# A minibinder against the molybdopterin synthase sulfur carrier subunit

The surface covered on this target, the bacterial sulfur carrier subunit of molybdopterin synthase, is a patch of strands and loops with a largely nonpolar center. Charged side chains line its rim, and the C-terminal tail runs out at one side. The binder, a 91-residue minibinder, lays its first and fourth helices across this patch. Every structure and every effect on binding described here is computed by a prediction model, not measured.

Target sequence: MGIKVLLFAGLRDAAGGDSIELQTAVATVAELRTALRVEFPELATQVFKVAVDHCYAADGQALATGCEIALIPPVSGG

Starting binder sequence: SKLALVSALKIIKDTIKTNKDNPNFKKIKKIFKDNGGFANFDDDDEEDFDLPEDELIDVLKRIKDYLSNQPKLSSKAKIAKLIITDVLDNA

Backbone model:
């Protein structure tokens, strides 16, 4: 059973779809980012924020079973 | 910044394009169309959002107000609200 990850805007274009399914088990957002780079190399060069259950999440945040994950391009200017 | 506002609007527009049957996104599309500077809004066209910053802020605020008053939001609508809230707090 994989982890469904919703994709927005240019991330959809990079991955070729509205969502991906991560097969690697991960316990934190940081582990999620590492697994995404390995399993989906087309995302490895992309910059994004991670939302867990519709809230932005720091890299140290733990991931509960069944959480909803979204990758959102950064919207902040410089 | 205007760039951040434009980026948020482009993400919302793209999400409308892929969620045409969702009631939340149907209303968001209408909010765009009902704003004068966005009267020619088309979720299928590339759009630059080359409008004054205050008009970009106004439409984002109207979308956020709509989303904040809904008893039920889809997952993508909740993410749209998150994006809008973030960009408006940093504008």
């Amino acid at each position: 059973m994989g982890i469904k990850v919703l994709l927005f805007a240019g991330l959809r274009d990079a991955a070729g779809g509205d969502s991906i399914e991560l097969q690697t088990a991960v316990a934190t957002v940081a582990e999620l980012r590492t697994a995404l780079r390995v399993e989906f190399p087309e995302l490895a060069t992309q910059v994004f924020k991670v939302a867990v259950d519709h809230c932005y999440a720091a890299d140290g945040q733990a991931l509960a079973t069944g959480c909803e994950i979204a990758l959102i391009p950064p919207v902040s200017g410089g | 910044s205007k760039l951040a506002l434009v980026s948020a609007l482009k993400i919302i527009k793209d999400t409308i394009k892929t969620n045409k049957d969702n009631p939340n996104f149907k209303k968001i599309k209408k909010i765009f169309k009902d704003n004068g500077g966005f009267a020619n809004f088309d979720d299928d066209d590339e759009e630059d959002f080359d409008l004054p910053e205050d008009e970009l802020i106004d439409v984002l605020k109207r979308i956020k107000d709509y989303l904040s008053n809904q008893p039920k939001l889809s997952s993508k609508a909740k993410i749209a609200k998150l994006i809008i809230t973030d960009v408006l707090d940093n504008a």

At the outset, binder helix 4 sets Ile79, Leu82 and Ile83 against the patch formed by target Phe8, His54, Cys55, Tyr56, Ala70 and Ile72. Helix 1 runs from target Val75 and Pro73 to Ala9 and Arg12. Each step mutates the best design so far and is compared with it. All mutations are in the binder.

## The rim around target Phe8

Step 1 makes Ala4→Thr, Asp14→Glu and Ser75→Leu, and predicted binding is much weaker. In helix 1, Asp14 forms a salt bridge with target Arg12 and a hydrogen bond to the backbone of target Ala9. The longer glutamate loses both and comes near target Asp13, where like charges may repel. In helix 4, Leu75 trades a hydrogen bond to target Glu68 for packing against that residue and target Leu6. Thr4 settles against target Val75, but this apparently cannot offset the polar losses.

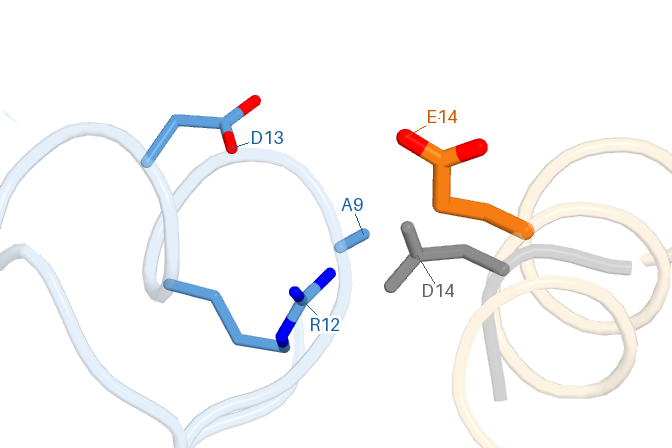
Asp14→Glu near target Ala9, Arg12 and Asp13, with the old side chain in gray, the new one in orange and target residues in blue. Here and below, any dashes link polar atoms that lie close in one sampled model; a bond that most other predictions lack is treated as absent in the text.

Step 2 combines Leu3→Ala, Lys76→Arg and Ala91→Gln, which is predicted to be advantageous. Lys76, in helix 4, rests on target Phe8 and pairs with target Asp18. Arginine keeps the Phe8 contact, adds target Leu6, and replaces the salt bridge with hydrogen bonds to the backbone of target Leu7 and Asp18. Its flat guanidinium group can donate in several directions, which makes it the likeliest source of the gain, since Ala3 only grazes target Val75 and Gln91 has no lasting contact. All three mutations are carried forward.

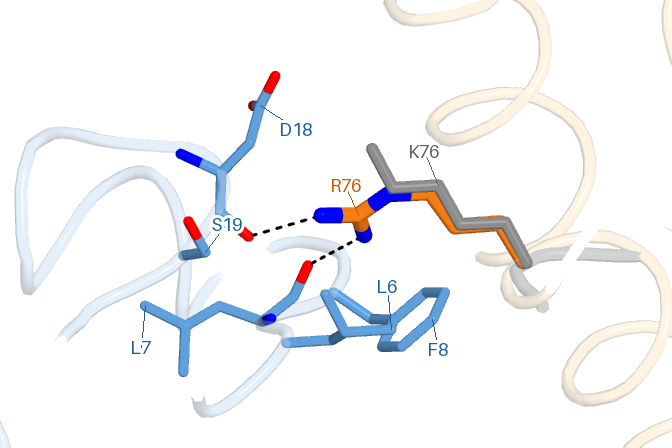
Lys76→Arg beside target Leu6, Leu7, Phe8 and Asp18.

In step 3, Ala3→Gly with Arg76→Leu is expected to reduce affinity. Leucine still lies on target Phe8, but it cannot make the backbone hydrogen bonds and loses target Leu6. Gly3 gives up its faint touch on target Val75, and binder Asp14 no longer packs against target Ala9. The result suggests that nonpolar contact is only part of what position 76 supplies.

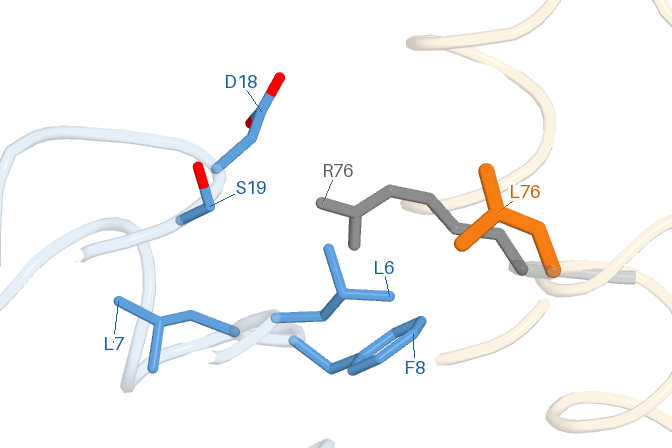
Arg76→Leu with target Leu6, Leu7, Phe8 and Asp18.

Step 4 introduces Ile11→Tyr, Asp14→Asn and Ile79→Met, and the variant scores far below the best design so far. It has no reliable modelled placement, so only the old contacts can be read. Binder Ile11 lies on target Pro73, while Ile79 sits centrally among target Phe8, His54, Ala70 and Ile72. A bulky ring or a longer, more flexible chain might fit these sites poorly. Asparagine also removes the charge facing target Arg12, and the three effects cannot be separated here.

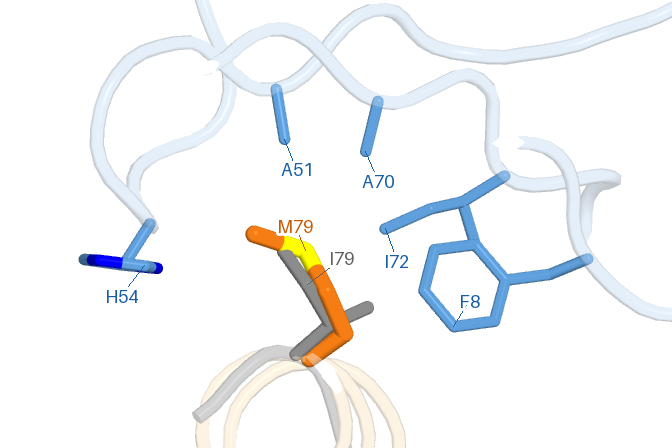
Ile79→Met among target Phe8, Ala51, His54, Ala70 and Ile72.

With Ala8→Met, Asp14→Trp and Arg76→Val, step 5 is expected to be a much weaker binder. Met8 packs against target Val75 and Trp14 against target Ala9 and Arg12, while binder Ile11 shifts from target Pro73 to Ala9. However, position 14 loses its hydrogen bond and salt bridge, and the short Val76 makes no lasting contact. Extra nonpolar bulk on helix 1 seems a poor exchange for what is lost on both sides of target Phe8.

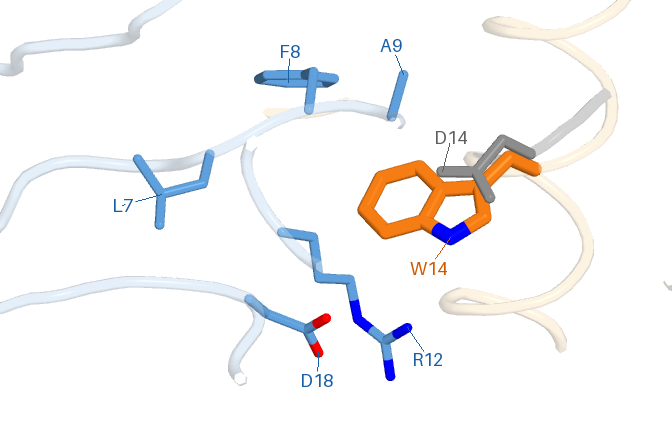
Asp14→Trp near target Phe8, Ala9 and Arg12.

## Along helices 1 and 4

Step 6 brings together Ala8→Arg, Lys78→Ser and Leu82→Gln, a set predicted to be severely damaging. The model cannot place this variant with confidence. In the best design so far, Leu82 covers target Cys55 and Tyr56, and Lys78 lies along target His54. A polar amide and a short serine would probably cover this surface less well. Arginine also puts a large charged group where Ala8 just brushes target Val75.

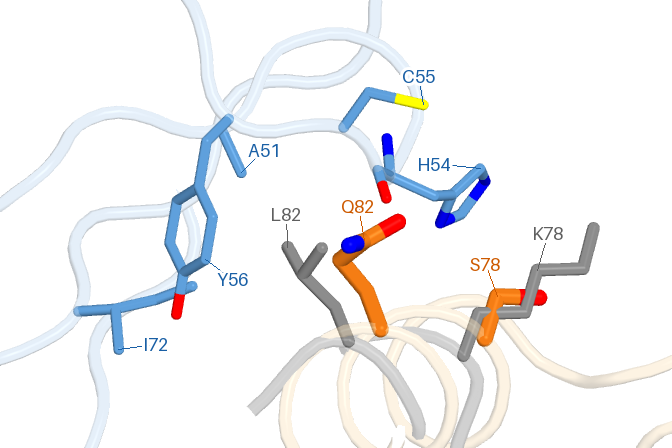
Leu82→Gln and Lys78→Ser facing target His54, Cys55 and Tyr56.

Step 7 makes Ser7→Gly, Asp14→Asn and Asn22→Asp, and predicted binding is stronger. The contacts do not explain why. Asn14 still packs against target Ala9 but lacks the hydrogen bond and salt bridge of aspartate. Gly7 only skims target Val75, binder Val87 loses that residue, and Asp22, in a loop, has no stable target contact. The salt bridge to target Arg12 thus appears dispensable, and Asn14 alone is unlikely to account for step 4. These three mutations are kept.

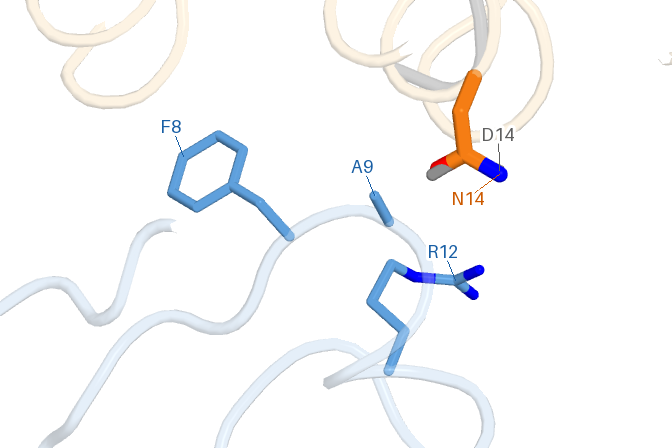
Asp14→Asn beside target Phe8, Ala9 and Arg12.

Ala3→Leu, Ala4→Val and Ser75→Thr, in step 8, are predicted to be tolerated, with essentially no change in binding. Leu3 packs against target Ser76, Val4 against target Val75 and Ser76, and binder Val87 regains target Val75. Thr75 meets target Leu6 but loses the hydrogen bond to target Glu68, although it retains a hydroxyl. Gains and losses may cancel, or each may be small. The best design so far stays as it is.

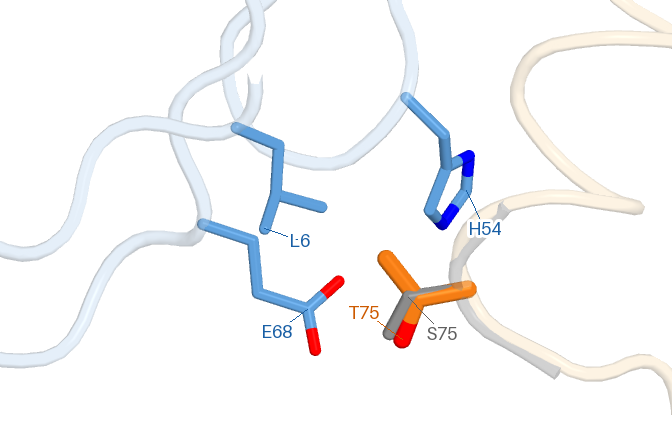
Ser75→Thr with target Leu6, His54 and Glu68.

Step 9 pairs Ser75→Leu with Lys78→Leu and scores below the best design so far. Leu75 contacts target Leu6, His54 and Glu68, but it puts a nonpolar group against a carboxylate that previously had a hydrogen-bond partner. Leu78 keeps the contact with target His54 while removing a positive charge. Together with steps 1 and 8, this suggests that position 75 suits a small hydroxyl-bearing residue better than leucine, though it never changes alone.

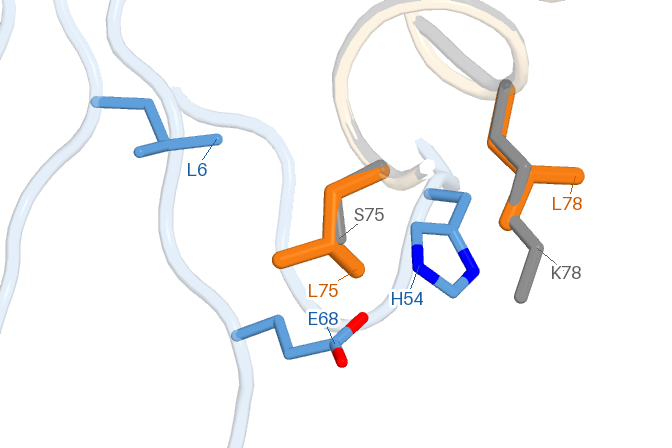
Ser75→Leu and Lys78→Leu near target Leu6, His54 and Glu68.

## The target's tail and the Tyr56 edge

In step 10, Ala3→Arg and Ala4→Arg are expected to enhance affinity. Both alanines, at the start of helix 1, only graze target Val75 and Ser76. Arg3 now reaches target Gly77, Arg4 packs against target Val75 and Ser76, and binder Val87 again meets target Val75. Long side chains with charged tips may suit this tail because they can lie along it while staying partly in water. No salt bridge appears, so a charge effect is unproven. Both arginines are carried forward.

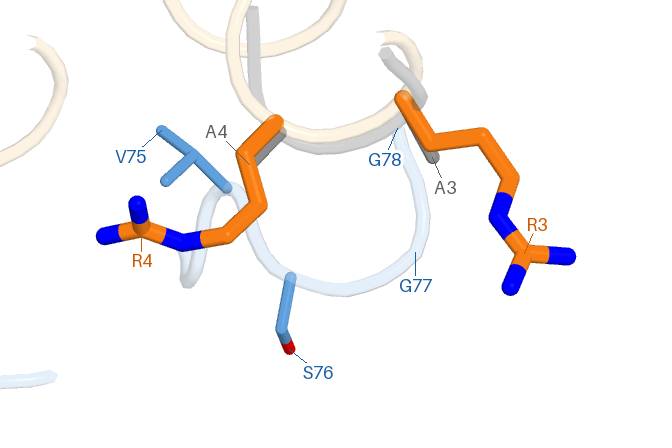
Ala3→Arg and Ala4→Arg along target Val75, Ser76, Gly77 and Gly78.

For step 11, with Leu82→Glu and Asp86→Lys, predicted binding is far weaker. No dependable binding geometry emerges, so the explanation rests on the old contacts in helix 4. Glutamate would place a charge on target Cys55 and Tyr56, where leucine packs. Asp86 lies against target Tyr56 and forms a salt bridge with target Lys49, which a lysine would be expected to repel. Either change could be enough.

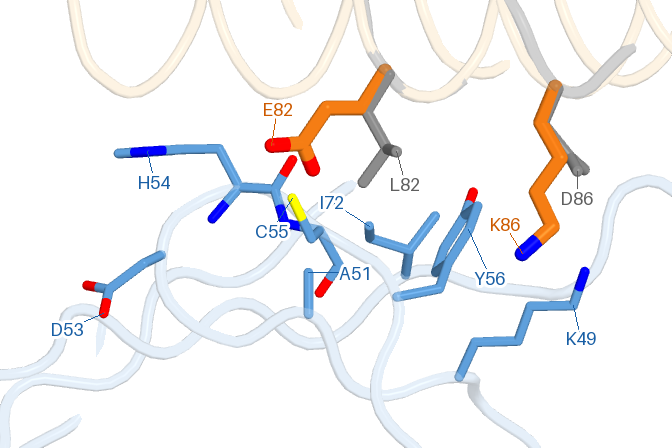
Leu82→Glu and Asp86→Lys near target Lys49, Cys55 and Tyr56, with the variant overlaid on the earlier design's pose.

Step 12 makes Lys20→Pro in a loop, Lys26→Ala in helix 2 and Ala80→Val in helix 4, and scores about level with the best design so far. None of these positions holds a contact with the target before or after. Elsewhere, binder Ile11 gains target Ala9 and binder Thr15 gains target Phe8, while Arg3 and Val87 lose their contacts with the target's tail. This reshuffling brings no predicted benefit, and the mutations are not kept.

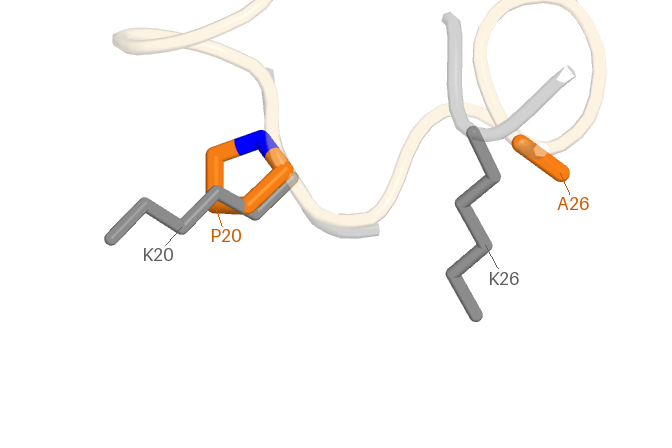
Lys20→Pro and Lys26→Ala, with no target residue near enough to show.

Step 13 combines Arg4→Ala, Ile12→Val and Arg62→Lys and is expected to be a weaker binder. Back as alanine, position 4 only brushes target Val75 and Ser76, and binder Val87 loses target Val75 too. Position 12 in helix 1 and position 62 in helix 3 have no lasting target contact. Losing Arg4 is therefore the simplest explanation, consistent with step 10, although the other two mutations could act through the binder's fold.

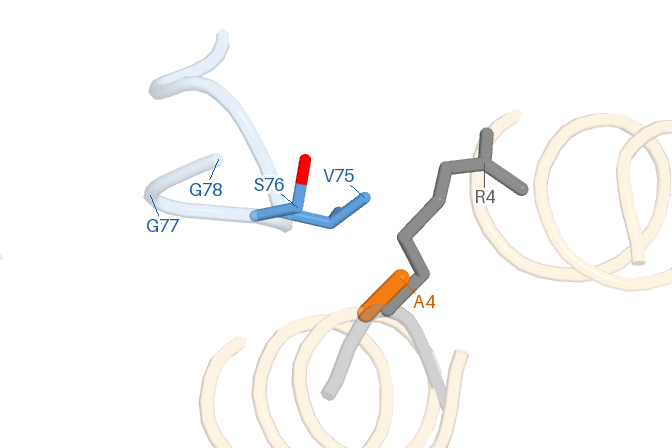
Arg4→Ala beside target Val75, Ser76 and Gly77.

## The central patch and its borders

Thr18→Gln, Arg76→Lys and Leu82→Gln make up step 14, which is predicted to be strongly damaging. The variant's position on the target is uncertain. Thr18, in helix 1, normally rests against target Arg12, and Arg76 hydrogen-bonds to the target backbone. The starting design has a defined interface with Lys76, so that reversion alone seems an unlikely cause. Gln82, shared with step 6, is more suspect because it makes the contact with target Cys55 and Tyr56 polar.

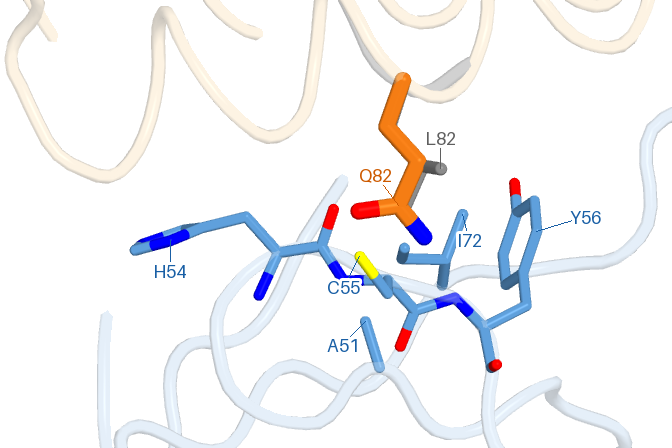
Leu82→Gln facing target His54, Cys55 and Tyr56, with the variant superimposed on the earlier design's pose.

Step 15 makes Ile11→Leu, Thr18→Ile and Leu82→Ala, and is expected to reduce affinity sharply. Again the model settles on no trustworthy arrangement. Alanine is nonpolar but probably too short to cover target Cys55 and Tyr56, suggesting that size matters at position 82 as well as chemistry. Leu11 alters the branching of the side chain that faces target Pro73, and Ile18 removes a hydroxyl beside target Arg12, so these may also contribute.

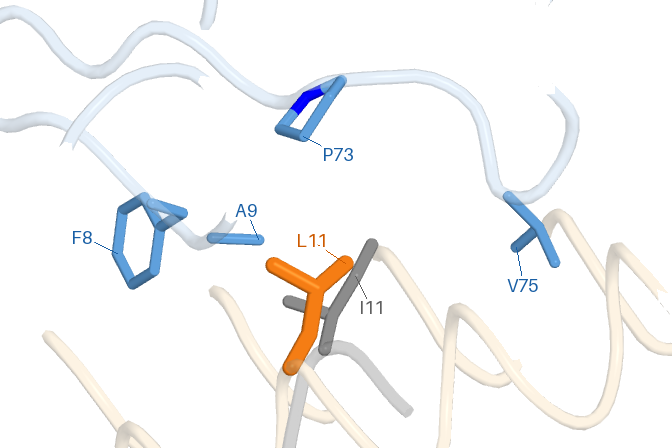
Ile11→Leu near target Phe8, Ala9, Pro73 and Val75.

In step 16, Arg4→Leu, Lys78→Tyr and Ile83→Phe give much weaker predicted binding. Each new residue keeps its predecessor's partners: target Val75 and Ser76 for Leu4, target His54 for Tyr78, and target Ile72 for Phe83, which also reaches target Phe8. The losses appear elsewhere, as binder Arg3 leaves target Gly77, Asn14 leaves target Ala9 and Arg76 leaves target Leu6. The aromatic rings may be too bulky and shift the helices, and the loss of two positive charges may also matter.

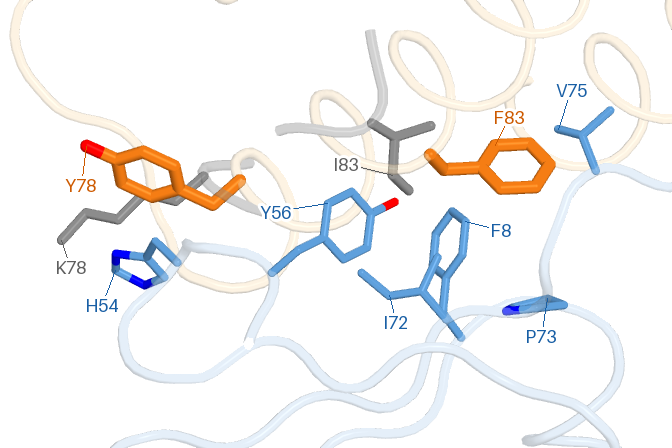
Ile83→Phe and Lys78→Tyr against target Phe8, His54 and Ile72.

Step 17, with Arg4→Phe, Arg76→Ala and Val87→Met, scores far below the best design so far. Ala76 loses the backbone hydrogen bonds and target Leu6, and only grazes target Phe8. Phe4 keeps target Ser76, but neither it nor Met87 holds target Val75, and binder Arg3 loses target Gly77. Binder Ala8 and Ile11 pick up target Val75, and binder Thr15 meets target Phe8, apparently without compensating. As in steps 3 and 5, a nonpolar residue at position 76 accompanies weaker predicted binding.

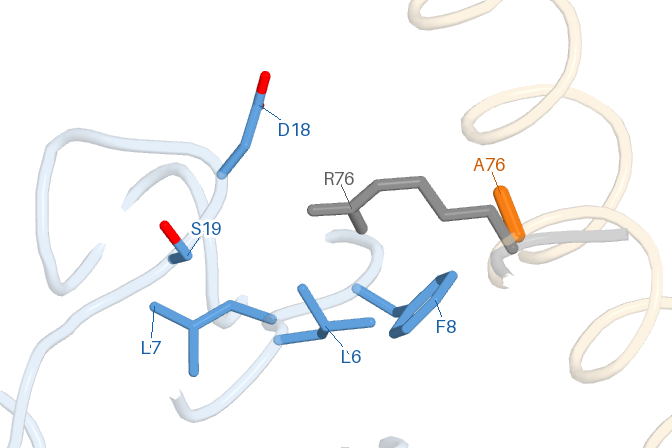
Arg76→Ala with target Leu6, Leu7, Phe8 and Asp18.

## The whole interface

The best design overall comes from step 10. It differs from the start by Leu3→Arg, Ala4→Arg, Ser7→Gly, Asp14→Asn, Asn22→Asp, Lys76→Arg and Ala91→Gln. Its interface is modelled with confidence, and it is expected to be a much stronger binder than the starting design.

Final binder sequence: SKRRLVGALKIIKNTIKTNKDDPNFKKIKKIFKDNGGFANFDDDDEEDFDLPEDELIDVLKRIKDYLSNQPKLSSRAKIAKLIITDVLDNQ

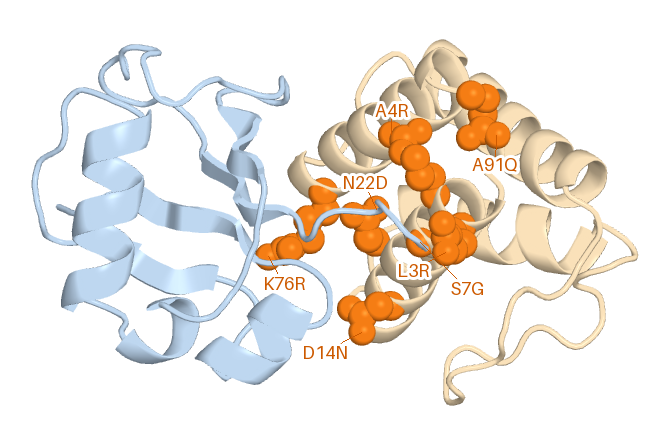
The final complex, with the target in pale blue, the binder in pale orange and side chains that differ from the start as orange spheres.

The predictions favor a center of medium-sized aliphatic side chains: binder Ile79 and Ile83 over the patch around target Ile72, Leu82 on target Cys55 and Tyr56, and Ile11 on target Pro73. Every variant that alters one of these is predicted to bind far more weakly, although each carries other mutations too.

At the rim, the predictions favor Arg76 to hydrogen-bond with the backbone of target Leu7 and Asp18, a small polar residue at binder position 75 beside target Glu68, and Lys78 along target His54. They also favor keeping Asp86 opposite target Lys49 and a compact polar residue, which need not be charged, at binder position 14. Along the target's tail, they favor arginines at binder positions 3 and 4, with Val87 nearby.

The changes to avoid, on these predictions, are a polar or shortened residue at binder position 82, a nonpolar one at 76, a larger one at 14, and aromatic bulk in the center. Added nonpolar contact is not enough in itself, especially where it displaces a hydrogen bond.